Client: The target is a DUF4440 domain-containing protein from Sphingomonadaceae.

Target sequence: MAADPCIDDVKRLEGEWRDALFKKDEAALRRLIHPEFKLVGIRSSGSIAVDLEGWIEALQRMDVASLDVRVTDCVCLDNLLVATVDARWKVRYLGQLIDERVLLTDVWVCCEGDWQVVRRHSSPVPPGVHLGEES

Starting minibinder: SEKEKLLRELEKEIEYLAKRLSKHSPEFQNEYKELINSGKDVTPEELAKLLKKYAEQSNDSFIYFFVDLIRKFFSKLKSSQ

Consultant: All structures and effects on binding here are computational predictions, not measurements.

Client: What does Leu10Ile, in the binder's first helix, do?

Consultant: Predicted binding is improved, making this mutant the incumbent. Leu10 rests against target Leu94, whereas isoleucine only grazes it. The benefit may lie elsewhere: binder Leu6 and Lys76 now reach target Gln96, and binder Phe73 meets target Tyr93.

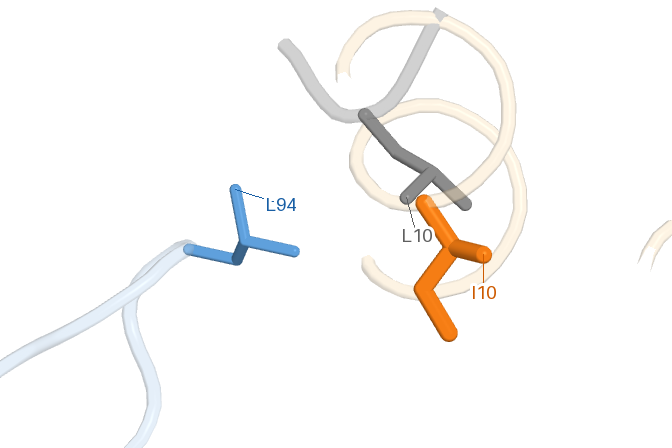
Leu10Ile beside target Leu94, with the old side chain gray, the new one orange and target residues blue. Throughout, dashed lines are the polar contacts of just the one model drawn; the text counts only contacts that most of the models share.

Client: And Phe66Leu/Phe73Ile, in helix 4?

Consultant: The modelled interaction gets much stronger, and both mutations are kept. Leu66 retains target Ala58, Arg61 and Tyr93 but releases Met62. Ile73 retains target Tyr93, Leu94 and Gln96 and adds Ile98. Smaller aliphatic side chains may seat the helix better than rings, though this mutant cannot separate their contributions.

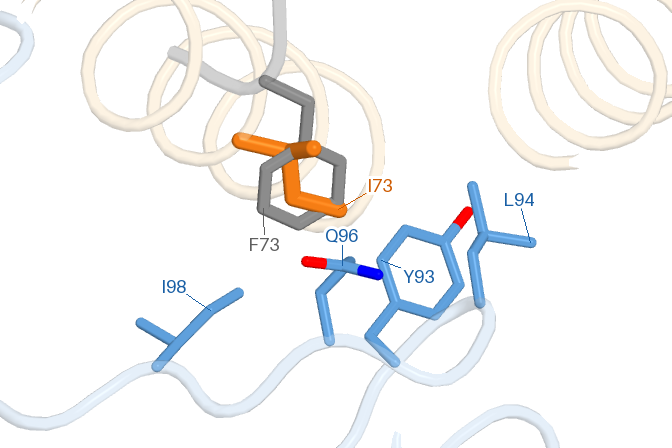
Phe73Ile with target Tyr93, Leu94, Gln96 and Ile98.

Client: How does Lys72Ile fare?

Consultant: Predicted binding is essentially unchanged, so Lys72 stays. The lysine forms a salt bridge with target Glu100 but sits near the like charge of target Arg43. Isoleucine gives up both for hydrophobic contact with target Ile98, apparently an even trade.

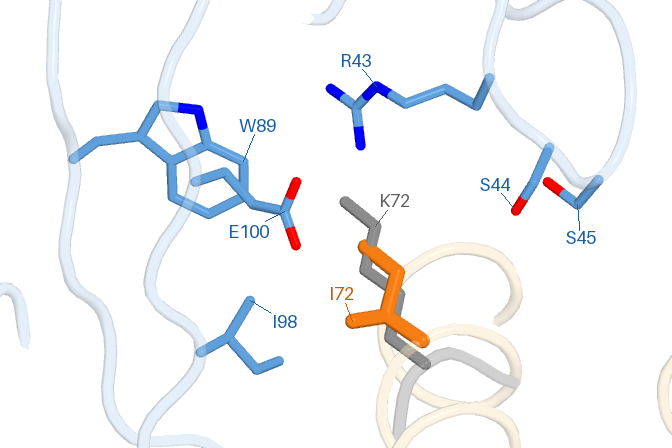
Lys72Ile with target residues including Arg43, Ile98 and Glu100.

Client: What about Ser61Gly, near the start of helix 4?

Consultant: It is computed to be unfavorable and is dropped. Ser61 touches target Val50 and hydrogen-bonds to the backbone of target Asp51. Glycine loses that bond and barely reaches the strand. Its flexibility may also loosen the helix.

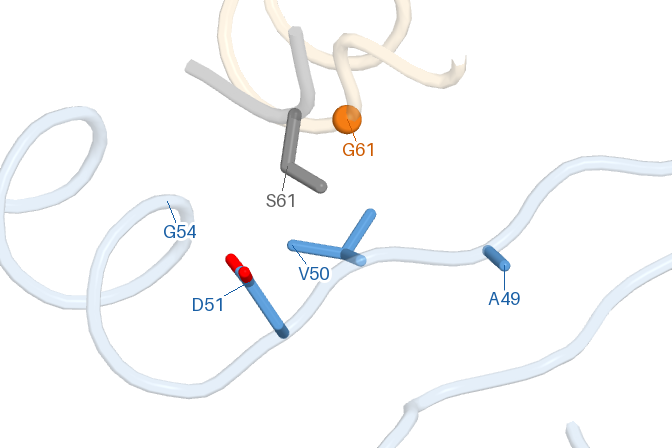
Ser61Gly with target Ala49, Val50, Asp51 and Gly54.

Client: What happens with Tyr64Ala, a turn further along?

Consultant: Predicted binding is improved, giving a new incumbent. Tyr64 lies against target Ile48 and hydrogen-bonds to the backbone of target Ser47, while alanine makes no consistent contact in this mutant. The contacts don't explain the gain; perhaps the ring crowds the strand, or alanine steadies the helix.

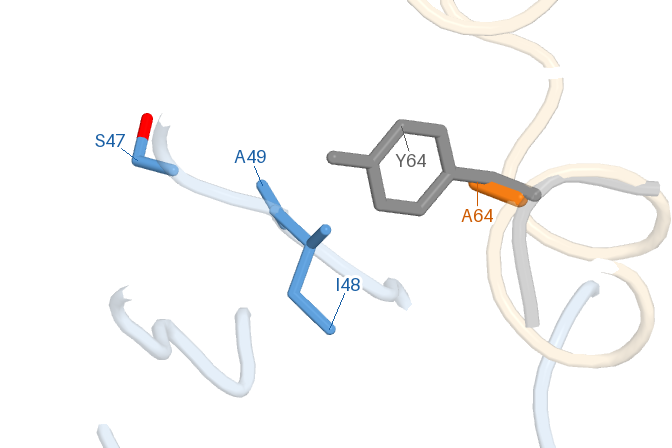
Tyr64Ala with target Ser47, Ile48 and Ala49.

Client: How about Glu9Ile/Lys52Phe/Glu56Gln/Arg71Leu?

Consultant: The modelled interaction gets stronger, and all four carry forward. In helix 1, Ile9 settles against target Leu94, which glutamate only brushed. In helix 3, two marginal positions become engaged: Phe52 covers target Ser45, Gly46 and Ile48, while Gln56 touches Ile48 and hydrogen-bonds to the Ser47 backbone. Leu71 forfeits arginine's hydrogen bond to target Ser45. Better packing at the edges plausibly helps, but no single mutation can take the credit.

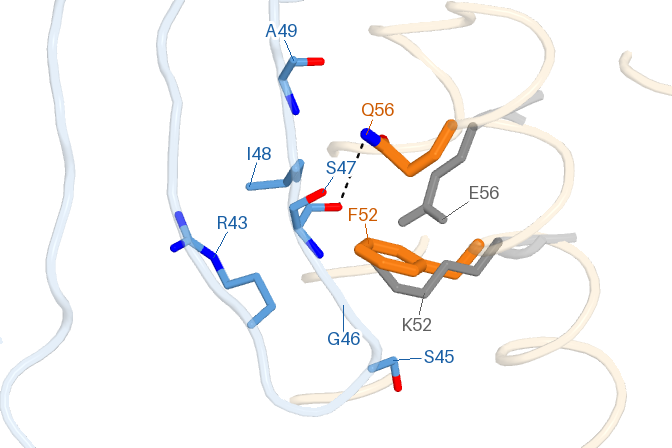
Lys52Phe and Glu56Gln with target residues including Ser45, Gly46, Ser47 and Ile48.

Client: What comes of Gln57Lys/Phe65Val?

Consultant: Predicted binding is about the same, and the incumbent stands. Binder position 57 has no lasting target contact either way. Phe65 fills a hydrophobic patch formed by target Val50, Trp55, Ala58 and Met62; valine reaches only Val50 and Ala58. New contacts elsewhere, such as binder Ser61 with target Gly54, may compensate.

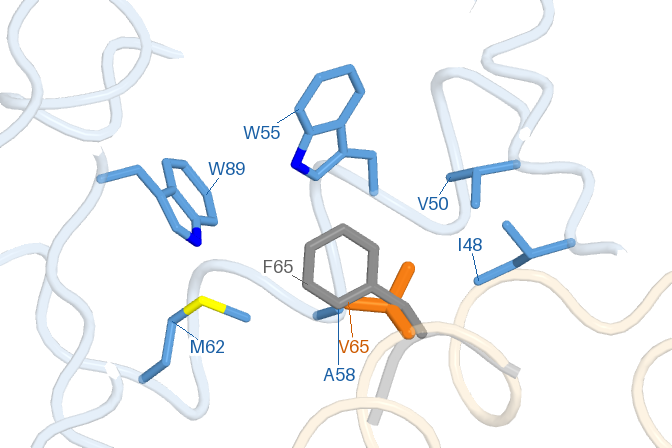
Phe65Val with target residues including Val50, Trp55, Ala58 and Met62.

Client: And the pairing Phe65Val/Leu69Met?

Consultant: This is computed to be neutral, so neither is adopted. Val65 again loses target Trp55 and Met62. Met69 keeps leucine's contacts with target Met62, Tyr93 and Ile98, exchanging Trp89 for Val91. This region seems to tolerate some reshaping while it stays hydrophobic.

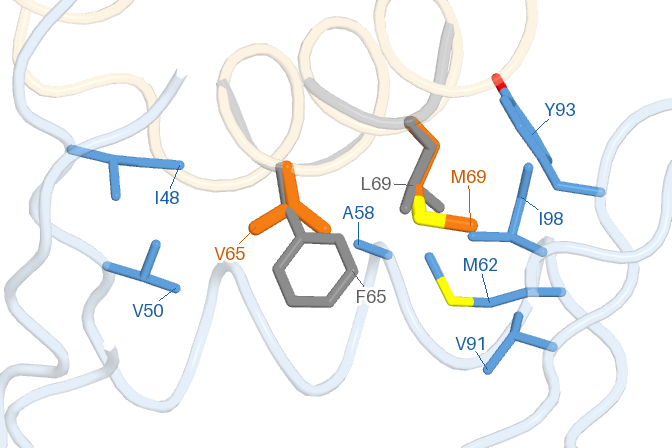
Phe65Val and Leu69Met with target residues including Val50, Met62, Val91, Tyr93 and Ile98.

Client: What does Lys72Ile do on the present incumbent?

Consultant: Again predicted binding is unchanged, and lysine remains. Isoleucine leans on target Ile98 and Glu100, removing both the salt bridge and the likely repulsion from target Arg43. That bridge looks replaceable.

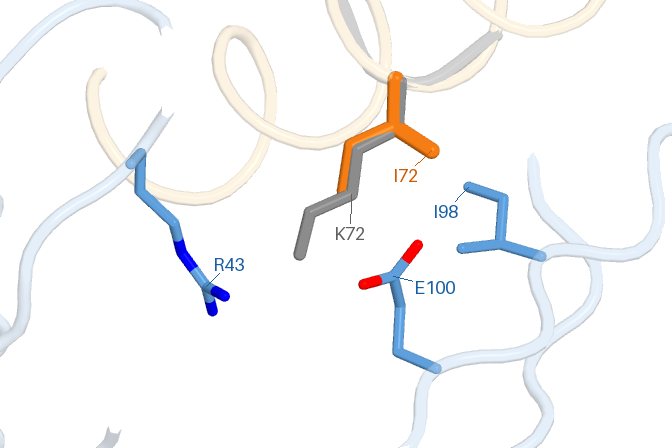
Lys72Ile with target Arg43, Ile98 and Glu100.

Client: What is the effect of Glu13Lys/Leu66Tyr?

Consultant: The modelled interaction gets much weaker, and the pair is discarded. Glu13, in helix 1, forms a salt bridge with target Arg61 and a hydrogen bond with target Tyr93. Lysine loses both, keeping only Leu94. Tyr66 gains its own hydrogen bond to Tyr93 but leaves target Ala58, and binder Tyr16, Leu69 and Ile70 also lose contacts. Charge reversal, added bulk or both could be responsible.

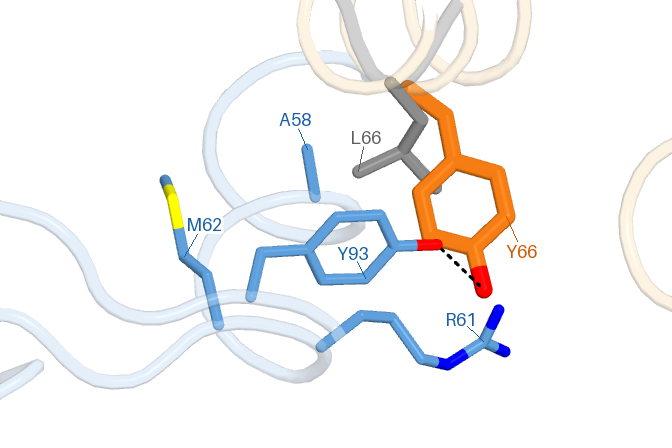
Leu66Tyr with target Ala58, Arg61, Met62 and Tyr93.

Client: Where does Phe52Tyr/Ser61Val/Phe65Arg/Leu66Phe land?

Consultant: Predicted binding is sharply reduced, so the incumbent holds. Arg65 abandons the hydrophobic patch for a salt bridge with target Glu100, close to the positive target Arg43. Val61 loses serine's hydrogen bonds to target Ala49 and Asp51. Tyr52 bonds to the target's Gly46 backbone but loses Ile48, and Phe66 loses target Arg61. Vacating the patch is a plausible cause, though not an isolated one.

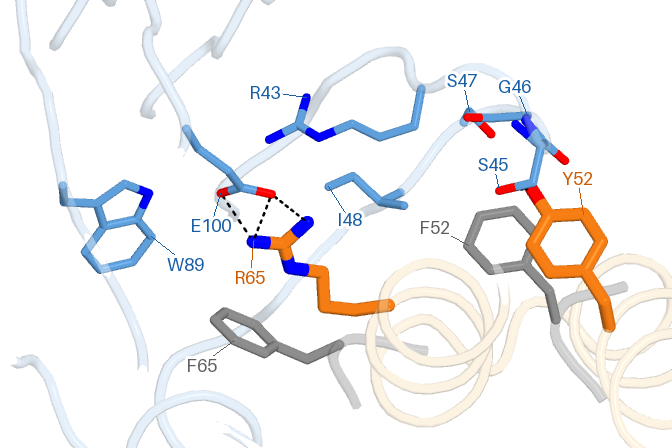
Phe65Arg and Phe52Tyr with target residues including Arg43, Gly46, Ile48 and Glu100.

Client: Does Leu71Thr matter?

Consultant: The modelled interaction hardly changes, and Leu71 stays. Leucine skims target Ser45 and threonine skims the neighboring Ser44, so this helix 4 position seems peripheral.

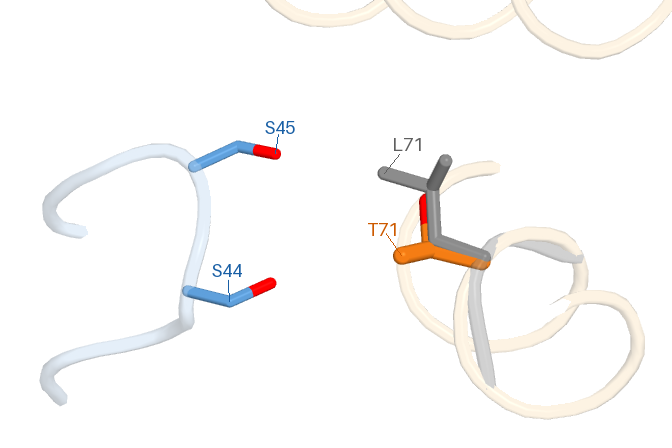
Leu71Thr with target Ser44 and Ser45.

Client: And Leu77Ile, near the end of that helix?

Consultant: It leaves predicted binding much as it was and isn't retained. Neither side chain makes sustained contact with the target, and the contacts that shift elsewhere seem to balance out.

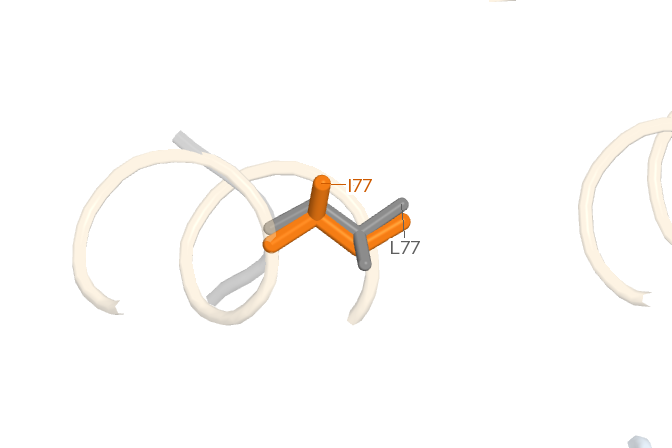
Leu77Ile, with no target residue near enough to be drawn.

Client: How does Lys49Gln/Ser61Arg do?

Consultant: The pair is computed to be unfavorable and is set aside. Position 49, in binder helix 3, loses only a glancing touch with target Ser45. The arginine at binder position 61 still meets target Ala49, but loses serine's hydrogen bonds and approaches the positive target Lys38. It is the likelier cause, given the result with glycine there.

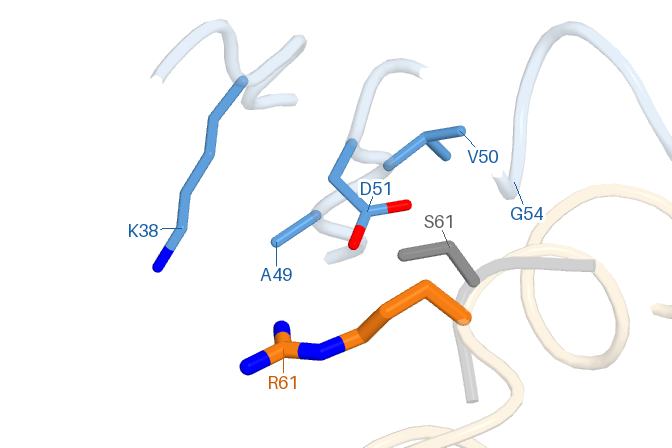
Ser61Arg with target Lys38, Ala49, Val50, Asp51 and Gly54.

Client: What about Leu17Ala/Phe52Met/Phe62Leu/Phe65Glu?

Consultant: Predicted binding is greatly reduced, and none is kept. Glu65 forms a salt bridge with target Arg43 but retains only Ala58 of the hydrophobic patch. Leu62 keeps target Glu57 and Ala58 while losing Arg61. Met52 merely brushes target Ser45, and Ala17 loses a faint contact with target Tyr93. The blame can't be divided, but the new salt bridge apparently fails to offset so much lost packing.

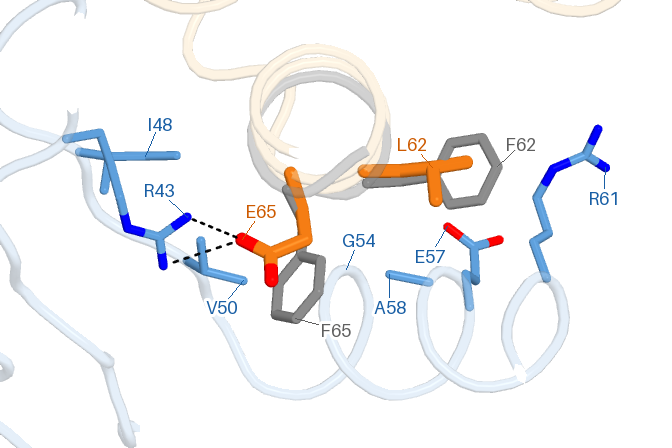
Phe65Glu and Phe62Leu with target residues including Arg43, Val50, Glu57, Ala58 and Arg61.

Client: And Ile73Phe?

Consultant: The modelled interaction gets weaker, so Ile73 stays. Phenylalanine keeps target Leu94, Gln96 and Ile98 and even adds Tyr93, but binder Lys76 loses its hydrogen bond to the backbone of target Leu97. The ring may fit less well here. This lone reversal suggests that isoleucine contributed to the earlier gain from Phe66Leu/Phe73Ile.

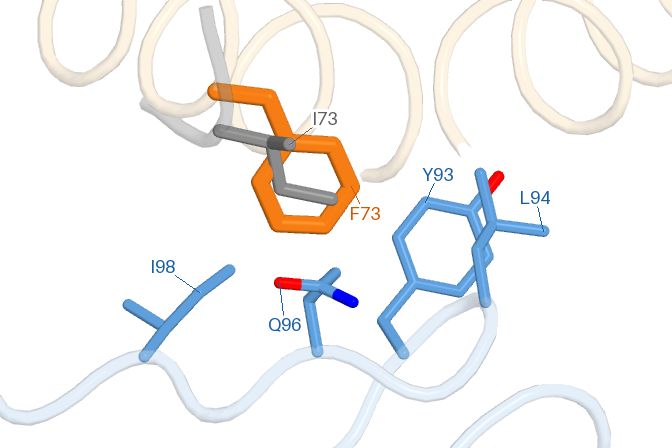
Ile73Phe with target Tyr93, Leu94, Gln96 and Ile98.

Client: Which design is best overall?

Consultant: The incumbent, carrying Glu9Ile/Leu10Ile/Lys52Phe/Glu56Gln/Tyr64Ala/Phe66Leu/Arg71Leu/Phe73Ile. Its predicted binding is far better than the starting design's, and its interface is modelled with confidence.

Final sequence: SEKEKLLRIIEKEIEYLAKRLSKHSPEFQNEYKELINSGKDVTPEELAKLLFKYAQQSNDSFIAFLVDLILKIFSKLKSSQ

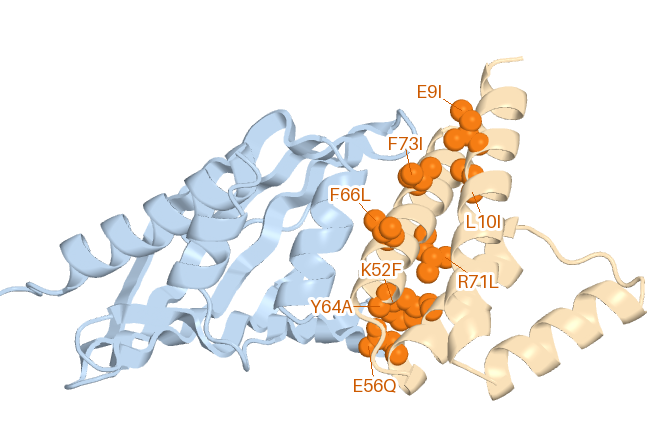
The final complex, with the target pale blue, the binder pale orange and side chains that differ from the start as orange spheres.

Client: So what does this target want from a binder?

Consultant: The predictions favor a hydrophobic face on helix 4. Binder Phe62, Phe65 and Leu66 cover the target helix around Ala58, while Leu69 and Ile73 meet the region from target Tyr93 to Ile98. Position 73 prefers isoleucine to phenylalanine, position 66 does best with leucine among the combinations tried, and position 64 prefers alanine to tyrosine. Valine at 65 and methionine at 69 appear tolerated.

Around that core, the favored design has a small hydrogen-bonding side chain, Ser61, against target Ala49 and Asp51, and an acidic Glu13 facing target Arg61 and Tyr93. Binder Phe52 and Gln56 line the target's stretch from Ser45 to Ile48, and binder Ile9 meets target Leu94, though these three are supported only as part of a group. Binder positions 71, 72 and 77 are indifferent to the swaps tried.

The predictions argue against losing Ser61 or restoring rings at binder positions 64 and 73. They also disfavor either charge at 65, lysine at 13 and aromatics at 66, with the caution that those appear only alongside other mutations.